User: The target is an Hpt domain-containing protein from Silvibacterium.

Target sequence: MTDPTAQEKIAQALRGIWISSRATLEERISVLTQAGQALAAGTLDDSLRQQAESAAHKLAGVLGTFGMPRGSALASQLEQALGNEKSNDRHAEVQQWLVELREEMAAQDRRCA

Starting nanobody, numbered sequentially: QVQLVESGGGLVQPGGSLRLSCAASGFTISDYIMGWYRQAPGKQRELVARFLSDDIAYYADSVKGRFTISGDNAKNTVYLQMNSLKPEDTAVYYCNAIRAGDWDTGEIEYYWGQGTQVTVSS

This is the structural model for those sequences.
């Protein structure tokens, strides 16, 4: 017997892990969304900035383990832009990256459905 | 060379505690979904706990509240803290690492350790 059965069982496990992780990942994206809104409004304080940086950092790592290099890269870009107190003029880029990140999440949701 | 080495198993009385370690080499644990599985004699290997990050961990219903999975990135090591041990926890415990490479081709990286025996006896 070849290893296709082992590969199939592990693939099924990865889909299950994605589904069970999804609520936590969405909470992290929600923090990024709140930070992006505050950035655009000029109201992003140090506390929310730190929360967003941490959420983006953790998101980048987890998306990498799910074979989502574009999603991981977007999270890293958000980490850099939202964590830098001198990035107040980057709100348009942040909004675009959040749109693209949500598209990557939706694509993975369909793959794991 | 990718390697997972479990340690910390042994003989313990019911109600006791053990801490298992899984030292990884050849890769960084934060790039993988780390897990602990166990296999009792004559039974199928079953998931015990799974770790993605400090705030994303999953547990089998039979161990919830008693077992805790954690990671130490500096030591590249994953732990399973087992409290309130019961005879039915007796098994060989295996460390596992998985990550997706390419969903379309089914490319998946996965590795298993050799296992460490846990025996809970009165």
């Amino acid at each position: 017997m070849t290893d296709p059965t082992a590969q199939e069982k592990i693939a099924q496990a990865l889909r299950g892990i994605w589904i069970s992780s999804r609520a936590t990942l969405e909470e992290r994206i929600s923090v990024l969304t709140q930070a992006g809104q505050a950035l655009a409004a000029g109201t992003l304080d140090d506390s929310l900035r730190q929360q967003a940086e941490s959420a983006a950092h953790k998101l980048a790592g987890v998306l990498g383990t799910f074979g989502m290099p574009r999603g991981s890269a977007l999270a890293s870009q958000l980490e850099q832009a939202l964590g830098n107190e001198k990035s107040n003029d980057r709100h348009a880029e942040v909004q675009q990256w959040l749109v693209e990140l949500r598209e990557e999440m939706a694509a993975q949701d369909r793959r794991c459905a | 060379q990718v390697q997972l080495v479990e340690s910390g198993g042994g003989l313990v009385q019911p109600g006791g505690s053990l801490r298992l370690s899984c030292a990884a080499s050849g890769f960084t644990i934060s790039d993988y979904i780390m897990g602990w599985y166990r296999q009792a004699p004559g039974k199928q290997r079953e998931l015990v706990a799974r770790f993605l990050s400090d705030d994303i961990a999953y547990y089998a219903d039979s161990v919830k509240g008693r077992f805790t999975i954690s990671g130490d990135n500096a030591k590249n090591t994953v732990y399973l803290q087992m409290n309130s041990l019961k005879p039915e926890d007796t098994a060989v415990y295996y460390c596992n690492a998985i990550r997706a490479g390419d969903w379309d081709t089914g490319e998946i990286e996965y590795y298993w350790g050799q296992g460490t025996q846990v025996t809970v006896s009165s």

Structures and binding effects here are predictions, presumably reasonable guesses but not measurements.

What happens with the binder substitutions Ala100 to Gly and Asp104 to Gly in CDR3?

Advisor: Ala100 makes a backbone hydrogen bond to target Thr65 and rests against Phe66; Asp104 has no steady contact. The variant is a better predicted binder and becomes the parent sequence. Gly100 keeps the bond, binder Trp103 gains a backbone bond to target Gly67, and both it and binder Asp102 reach target Pro69. Glycine's flexibility may help the loop settle, though neither substitution is isolated.

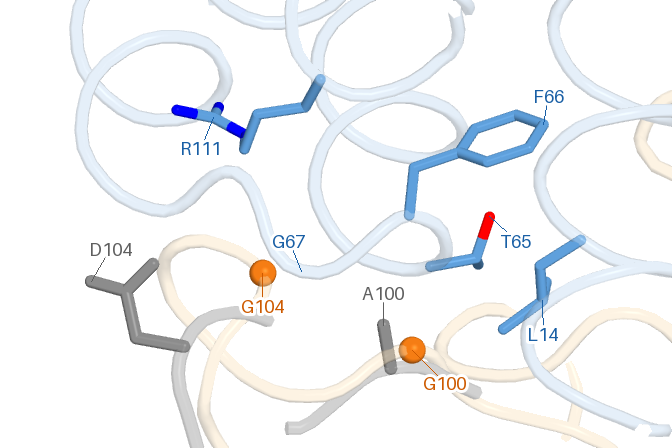
Ala100 to Gly and Asp104 to Gly near target Thr65, Phe66 and Gly67, with old side chains gray, new ones orange and target residues blue. The close-ups each come from a single predicted structure, whose polar contacts are dashed; only those that persist from model to model count as bonds in the text.

User: What about Tyr58 to Met in CDR2, with Trp103 to Ser?

Advisor: Tyr58 hydrogen-bonds to target Ser20 and Ser21, while Trp103 lies against target Pro69 and Arg70. The pair is predicted to be helpful, and both carry forward. Met58 nestles against target Ile17 and both serines, and Ser103 keeps the Gly67 backbone bond, which apparently needs no large ring.

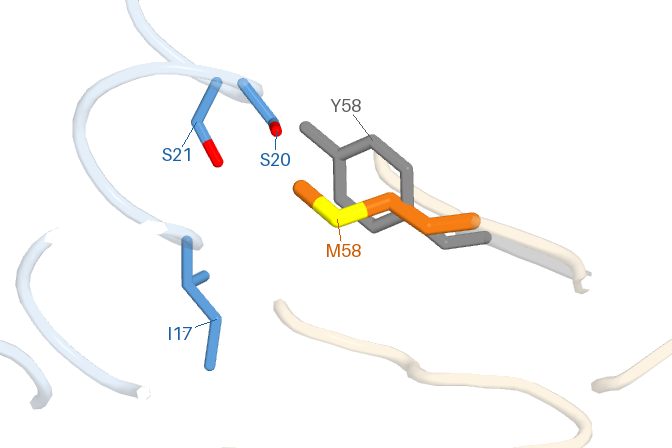
Tyr58 to Met beside target Ile17, Ser20 and Ser21.

User: And Arg99 to Val with Tyr110 to Ala?

Advisor: Arg99 bonds to the target's Gly64 backbone and touches Thr65; Tyr110 covers target Thr2 and Ile10. This variant is far inferior by the score. The binder docks differently, with Val99 lacking steady contact and Ala110 at target Gly61 and Val62. Shortening both side chains may remove supports for the pose.

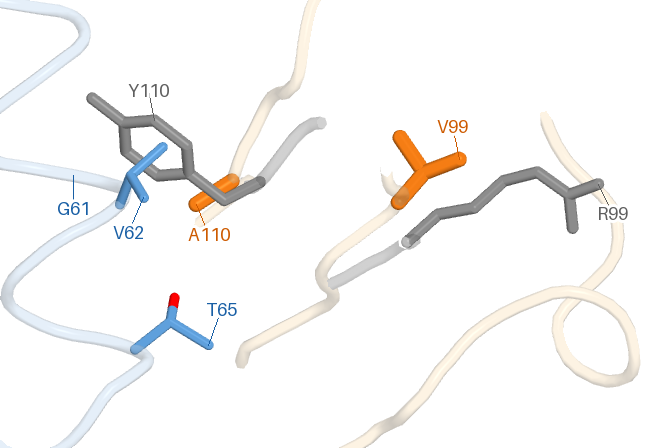
Arg99 to Val and Tyr110 to Ala near target Gly61, Val62 and Thr65, with the old binder overlaid on the new pose.

User: Suppose Gly100 to Ala is combined with Ser103 to Trp.

Advisor: These hold the backbone bonds to target Thr65 and Gly67, respectively. Restoring the original residues is predicted to be harmful. Ala100 keeps its bond and adds target Phe66, but Trp103 only grazes Gly67, so the lost bond may be the cost.

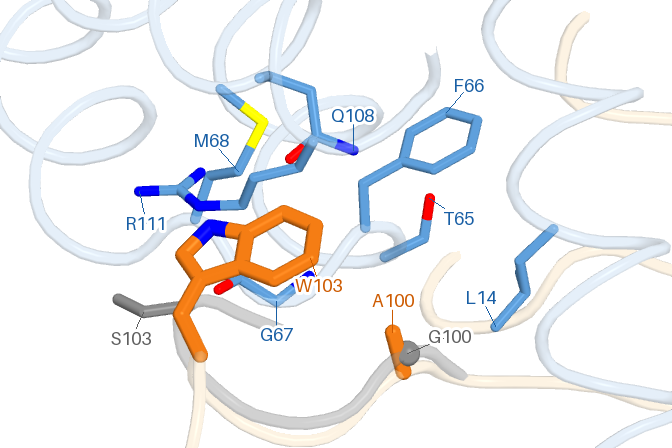
Gly100 to Ala and Ser103 to Trp near target Thr65, Phe66 and Gly67.

User: How do Asp102 to Met and Glu107 to Ser fare?

Advisor: Asp102 touches target Pro69, and Glu107 hydrogen-bonds to target Thr2. The result is a poorer predicted binder. Met102 reaches a patch including target Leu14, Trp18 and Phe66, but the Thr2 bond disappears, as do CDR2 contacts with target Arg28. Those losses may outweigh the new packing.

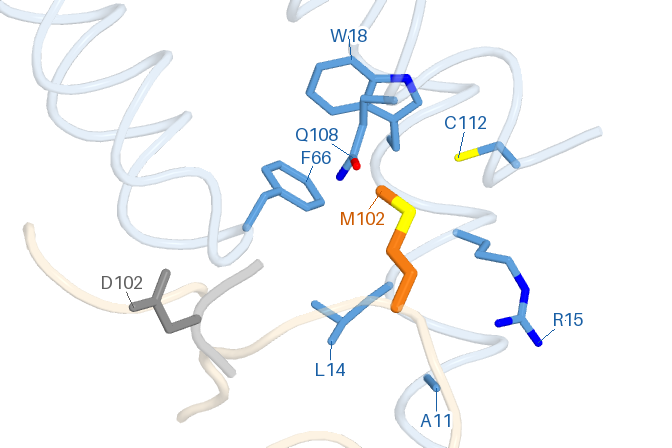
Asp102 to Met near target Leu14, Trp18 and Phe66, with the old binder overlaid on the new pose.

User: What of Asp102 to Gly with Ser103 to Leu?

Advisor: In the parent sequence, these meet target Pro69 and Gly67. Together the substitutions are predicted to be very harmful. Gly102 only brushes Gly67, and Leu103 leans on target Arg111 without the backbone bond, suggesting that the loop tip loses its hold.

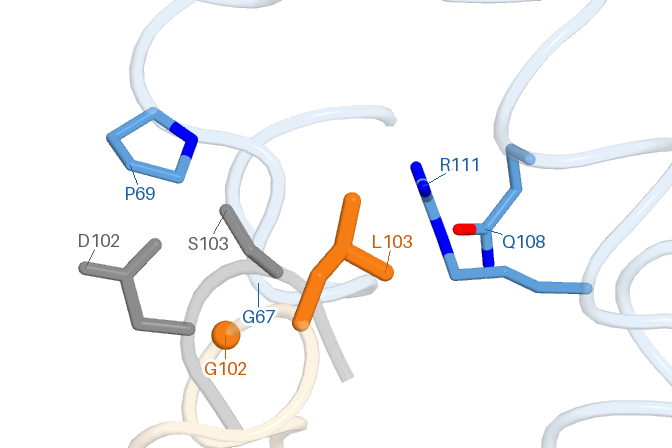
Asp102 to Gly and Ser103 to Leu near target Gly67, Pro69 and Arg111.

User: Leu52 to Ile and Gly101 to Pro?

Advisor: Leu52, in CDR2, sits against target Ile17, Val62 and Phe66, while Gly101 skims Phe66 and Gly67. By the score, the variant is inferior. Ile52 loses Ile17, and binder Ser103 loses its Gly67 bond. Altered branching or a stiffer loop could be responsible.

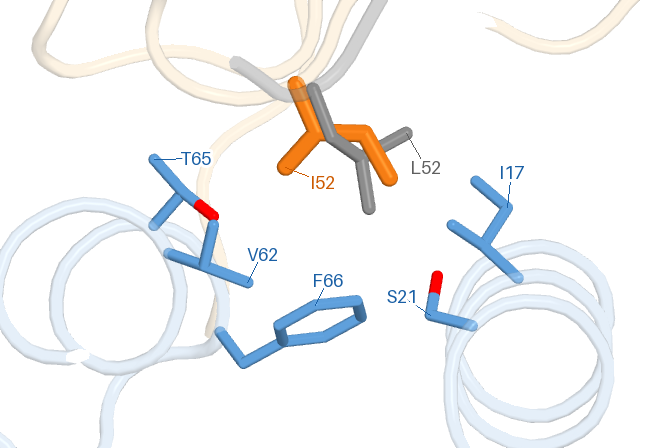
Leu52 to Ile beside target Ile17, Val62 and Phe66.

User: What comes of Asp55 to Glu with Ile108 to Leu?

Advisor: Asp55 forms salt bridges with target Arg28 and Lys58. Ile108 contacts target Ile10, Ala11 and Leu14, and its backbone bonds to Gln7. This is a poorer predicted binder. Glu55 bridges only to Lys58, and Leu108 loses Leu14 and Gln7, so side-chain shape seems to matter even when the chemistry stays similar.

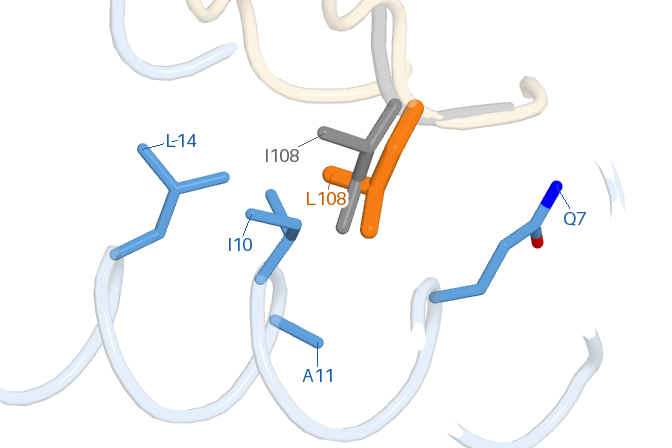
Ile108 to Leu beside target Gln7, Ile10, Ala11 and Leu14.

User: And Met58 to Ile alone?

Advisor: Met58 lies across target Ile17, Ser20 and Ser21. The substitution is predicted to be harmless, with no real gain, and the parent sequence stays. Ile58 hardly reaches the serines, which suggests close packing there is dispensable.

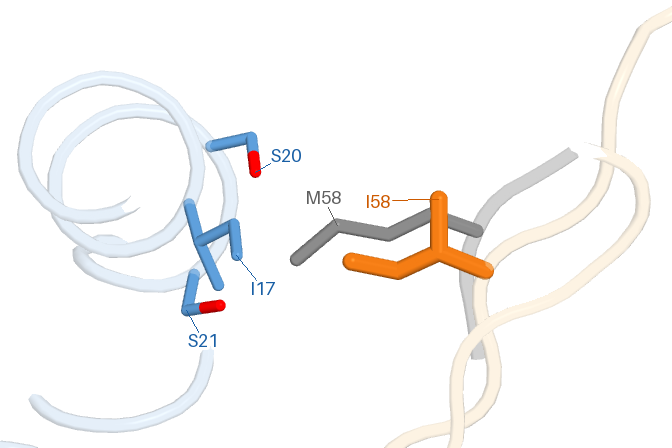
Met58 to Ile beside target Ile17, Ser20 and Ser21.

User: How about Ile98 to Trp with Glu107 to Tyr?

Advisor: Ile98 touches target Leu14, and Glu107 bonds to target Thr2. The variant is a much poorer predicted binder. Trp98 spreads over target Ile10, Ala13, Leu14 and Ile17, while Tyr107 trades the bond for contact with target Gln7. Crowding or the missing bond may outweigh the wider contact.

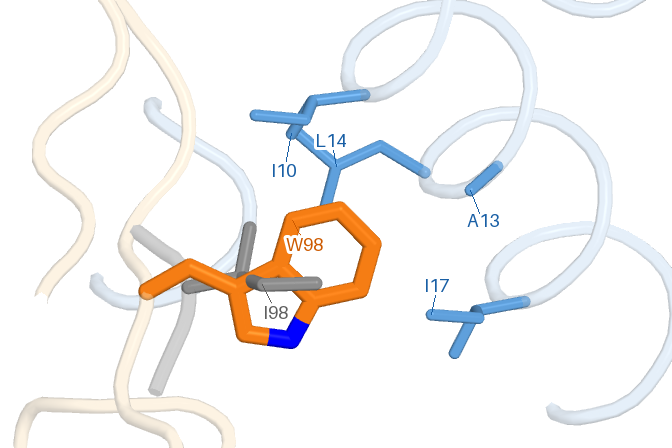
Ile98 to Trp against target Ile10, Ala13, Leu14 and Ile17.

User: What does Asp102 to Tyr do?

Advisor: Asp102 rests on target Pro69. Replacing it is predicted to be harmful. Tyr102 touches the same proline, so the contacts do not explain the result. Every variant replacing this aspartate so far fares worse, perhaps because it helps shape the loop.

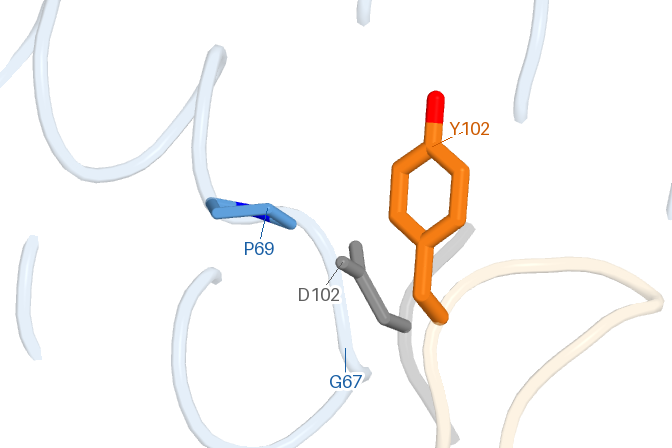
Asp102 to Tyr beside target Gly67 and Pro69.

User: And Ile56 to Thr, in CDR2?

Advisor: Ile56 fits against target Thr24 and Arg28. The threonine variant is far inferior by the score. The pose changes, putting Thr56 by target Ala6, Lys9 and Ile10. A smaller, more polar side chain probably cannot anchor the original site.

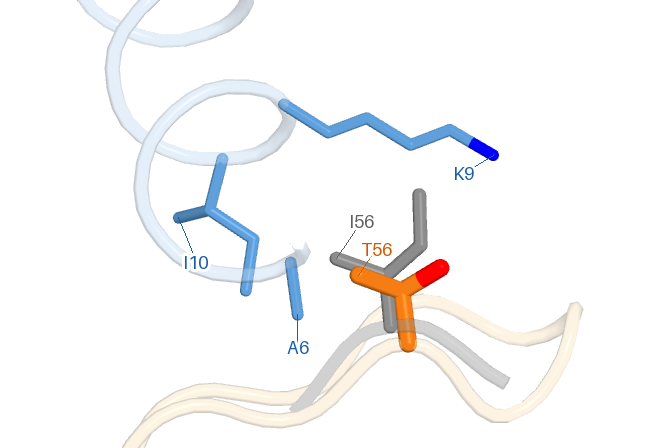
Ile56 to Thr near target Ala6, Lys9 and Ile10, with the old binder overlaid on the new pose.

User: What about Ile33 to Tyr, in CDR1?

Advisor: Ile33 contacts target Ile17 and Phe66. Tyrosine is predicted to be very harmful, and no reliable binding arrangement emerges. This hydrophobic spot probably needs a particular shape that the large ring cannot match.

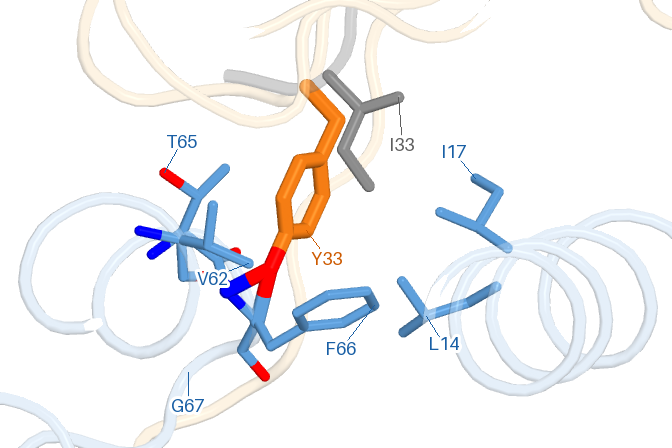
Ile33 to Tyr near target Ile17 and Phe66.

User: Ser30 to Thr together with Met58 to Thr?

Advisor: Ser30, in CDR1, grazes target Gly61 and Thr65; Met58 meets target Ile17, Ser20 and Ser21. The pair gives a poorer predicted binder. Thr30 remains peripheral, and Thr58 has no steady contact. Since isoleucine is tolerated at 58 with little contact, polarity there may matter, or Thr30 may be the cause.

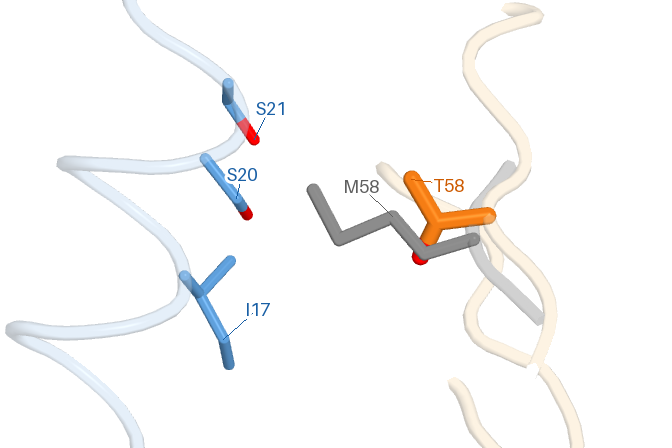
Met58 to Thr near target Ile17, Ser20 and Ser21.

User: What happens with Gly100 to Asn and Tyr110 to Glu?

Advisor: Gly100 bonds to the target's Thr65 backbone, and Tyr110 touches target Thr2 and Ile10. The score rates this variant far inferior. The binder shifts: Asn100 moves to Ile10, Glu110 pairs with target Lys9, and binder Ile33 leaves target Ile17 and Phe66. One new salt bridge apparently cannot replace those contacts.

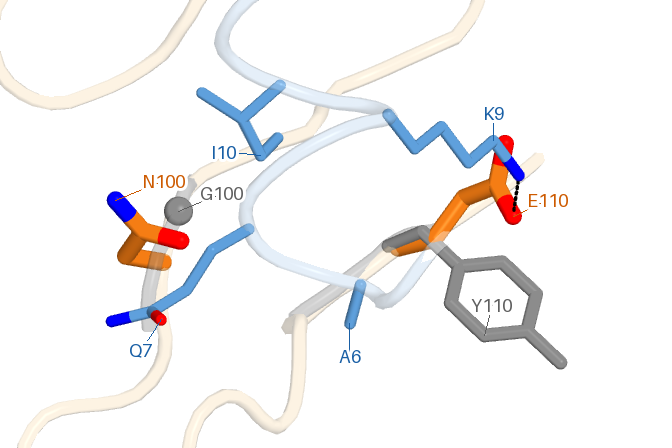
Gly100 to Asn and Tyr110 to Glu near target Lys9 and Ile10, with the old binder overlaid on the new pose.

User: And Ile33 to Leu?

Advisor: Ile33 spans target Ile17 and Phe66. Leucine is predicted to be harmful. It keeps Phe66 but swaps Ile17 for Thr65, and binder Leu52 also loses Ile17. As with tyrosine, shape is the likely issue.

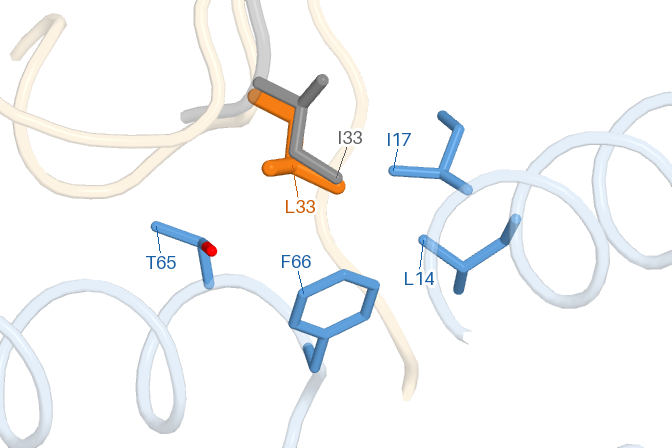
Ile33 to Leu beside target Ile17, Thr65 and Phe66.

User: What about Ser53 to Phe, in CDR2?

Advisor: Ser53 hydrogen-bonds to target Arg28. This variant is superior by the score and becomes the parent sequence. Phe53 lies against target His57, Lys58, Gly61 and Val62, and binder Asp55 and Ile56 also gain Val62. Glycine leaves room on a helix face, and covering that surface with a ring plausibly outweighs the lost bond.

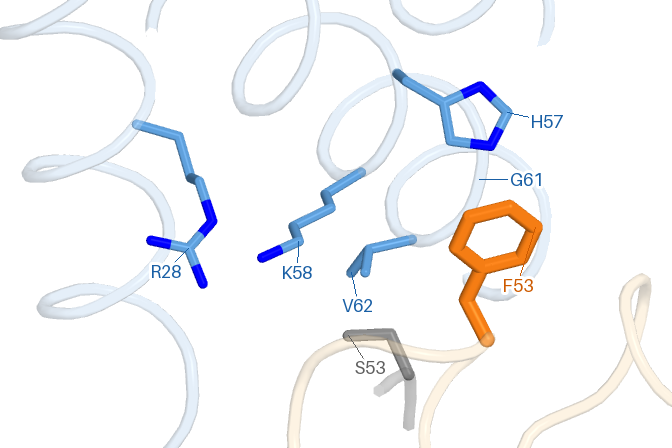
Ser53 to Phe among target Arg28, His57, Lys58, Gly61 and Val62.

User: How does Phe53 to Ser with Gly100 to Ala compare?

Advisor: Phe53 covers that helix face, and Gly100 bonds to target Thr65. The result is a poorer predicted binder. Ser53 regains target Arg28, but binder residues 53, 55 and 56 all lose target Val62. Ala100 keeps its bond and adds target Phe66. Losing the ring probably contributes, though the alanine may too.

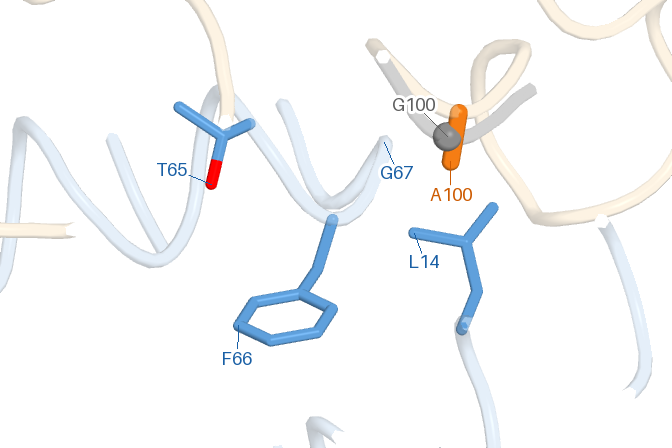
Gly100 to Ala beside target Thr65 and Phe66.

User: And Asp31 to Ser, in CDR1?

Advisor: Asp31 only skims target Gly64 and Thr65. The substitution is predicted to be harmless but no improvement, so it is not kept. Ser31 makes the same faint contacts, suggesting the charge matters little.

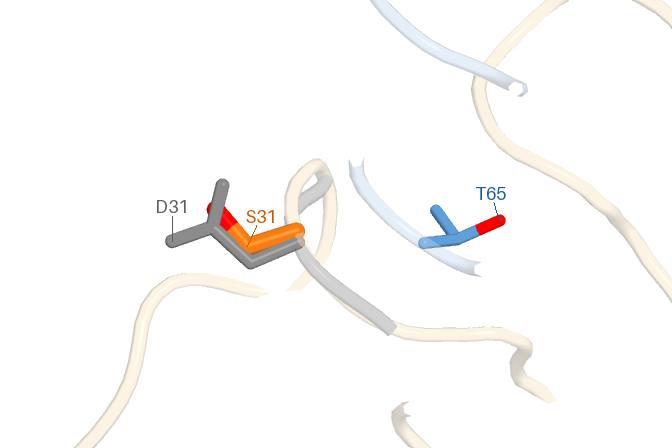
Asp31 to Ser near target Thr65.

User: Which design is best overall, and what does this target want?

Advisor: The best carries Ser53 to Phe, Tyr58 to Met, Ala100 to Gly, Trp103 to Ser and Asp104 to Gly. It is a far better predicted binder than the start, with a confidently modelled interface.

Its sequence is: QVQLVESGGGLVQPGGSLRLSCAASGFTISDYIMGWYRQAPGKQRELVARFLFDDIAMYADSVKGRFTISGDNAKNTVYLQMNSLKPEDTAVYYCNAIRGGDSGTGEIEYYWGQGTQVTVSS

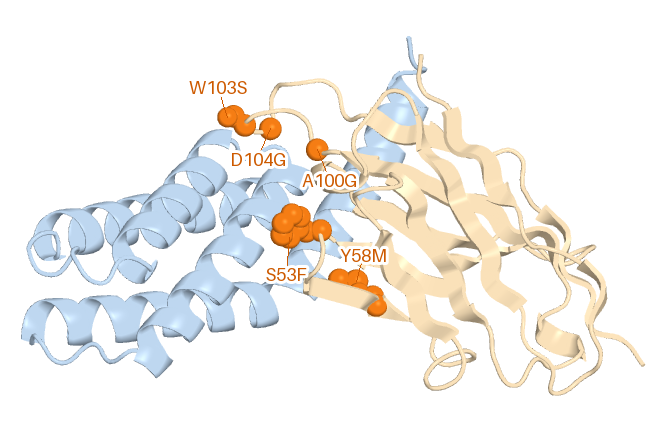
The final complex, with the target pale blue, the binder pale orange and side chains that differ from the start as orange spheres.

The predictions favor closely fitted hydrophobic side chains: binder Ile33 and Leu52 at target Ile17 and Phe66, Ile56 at target Thr24 and Val62, and aromatic Phe53 over the target helix from His57 to Val62. Binder Asp55 supplies negative charge beside target Arg28, while position 58 accepts methionine or isoleucine.

In CDR3, they favor small Gly100 and Ser103 making backbone bonds to target Thr65 and Gly67, Asp102 at target Pro69, and Ile108 and Tyr110 covering target Ile10, although most of that evidence comes from paired substitutions. They argue against reshaping Ile33, making position 56 polar or adding bulk at the CDR3 tip, even when it brings extra contacts.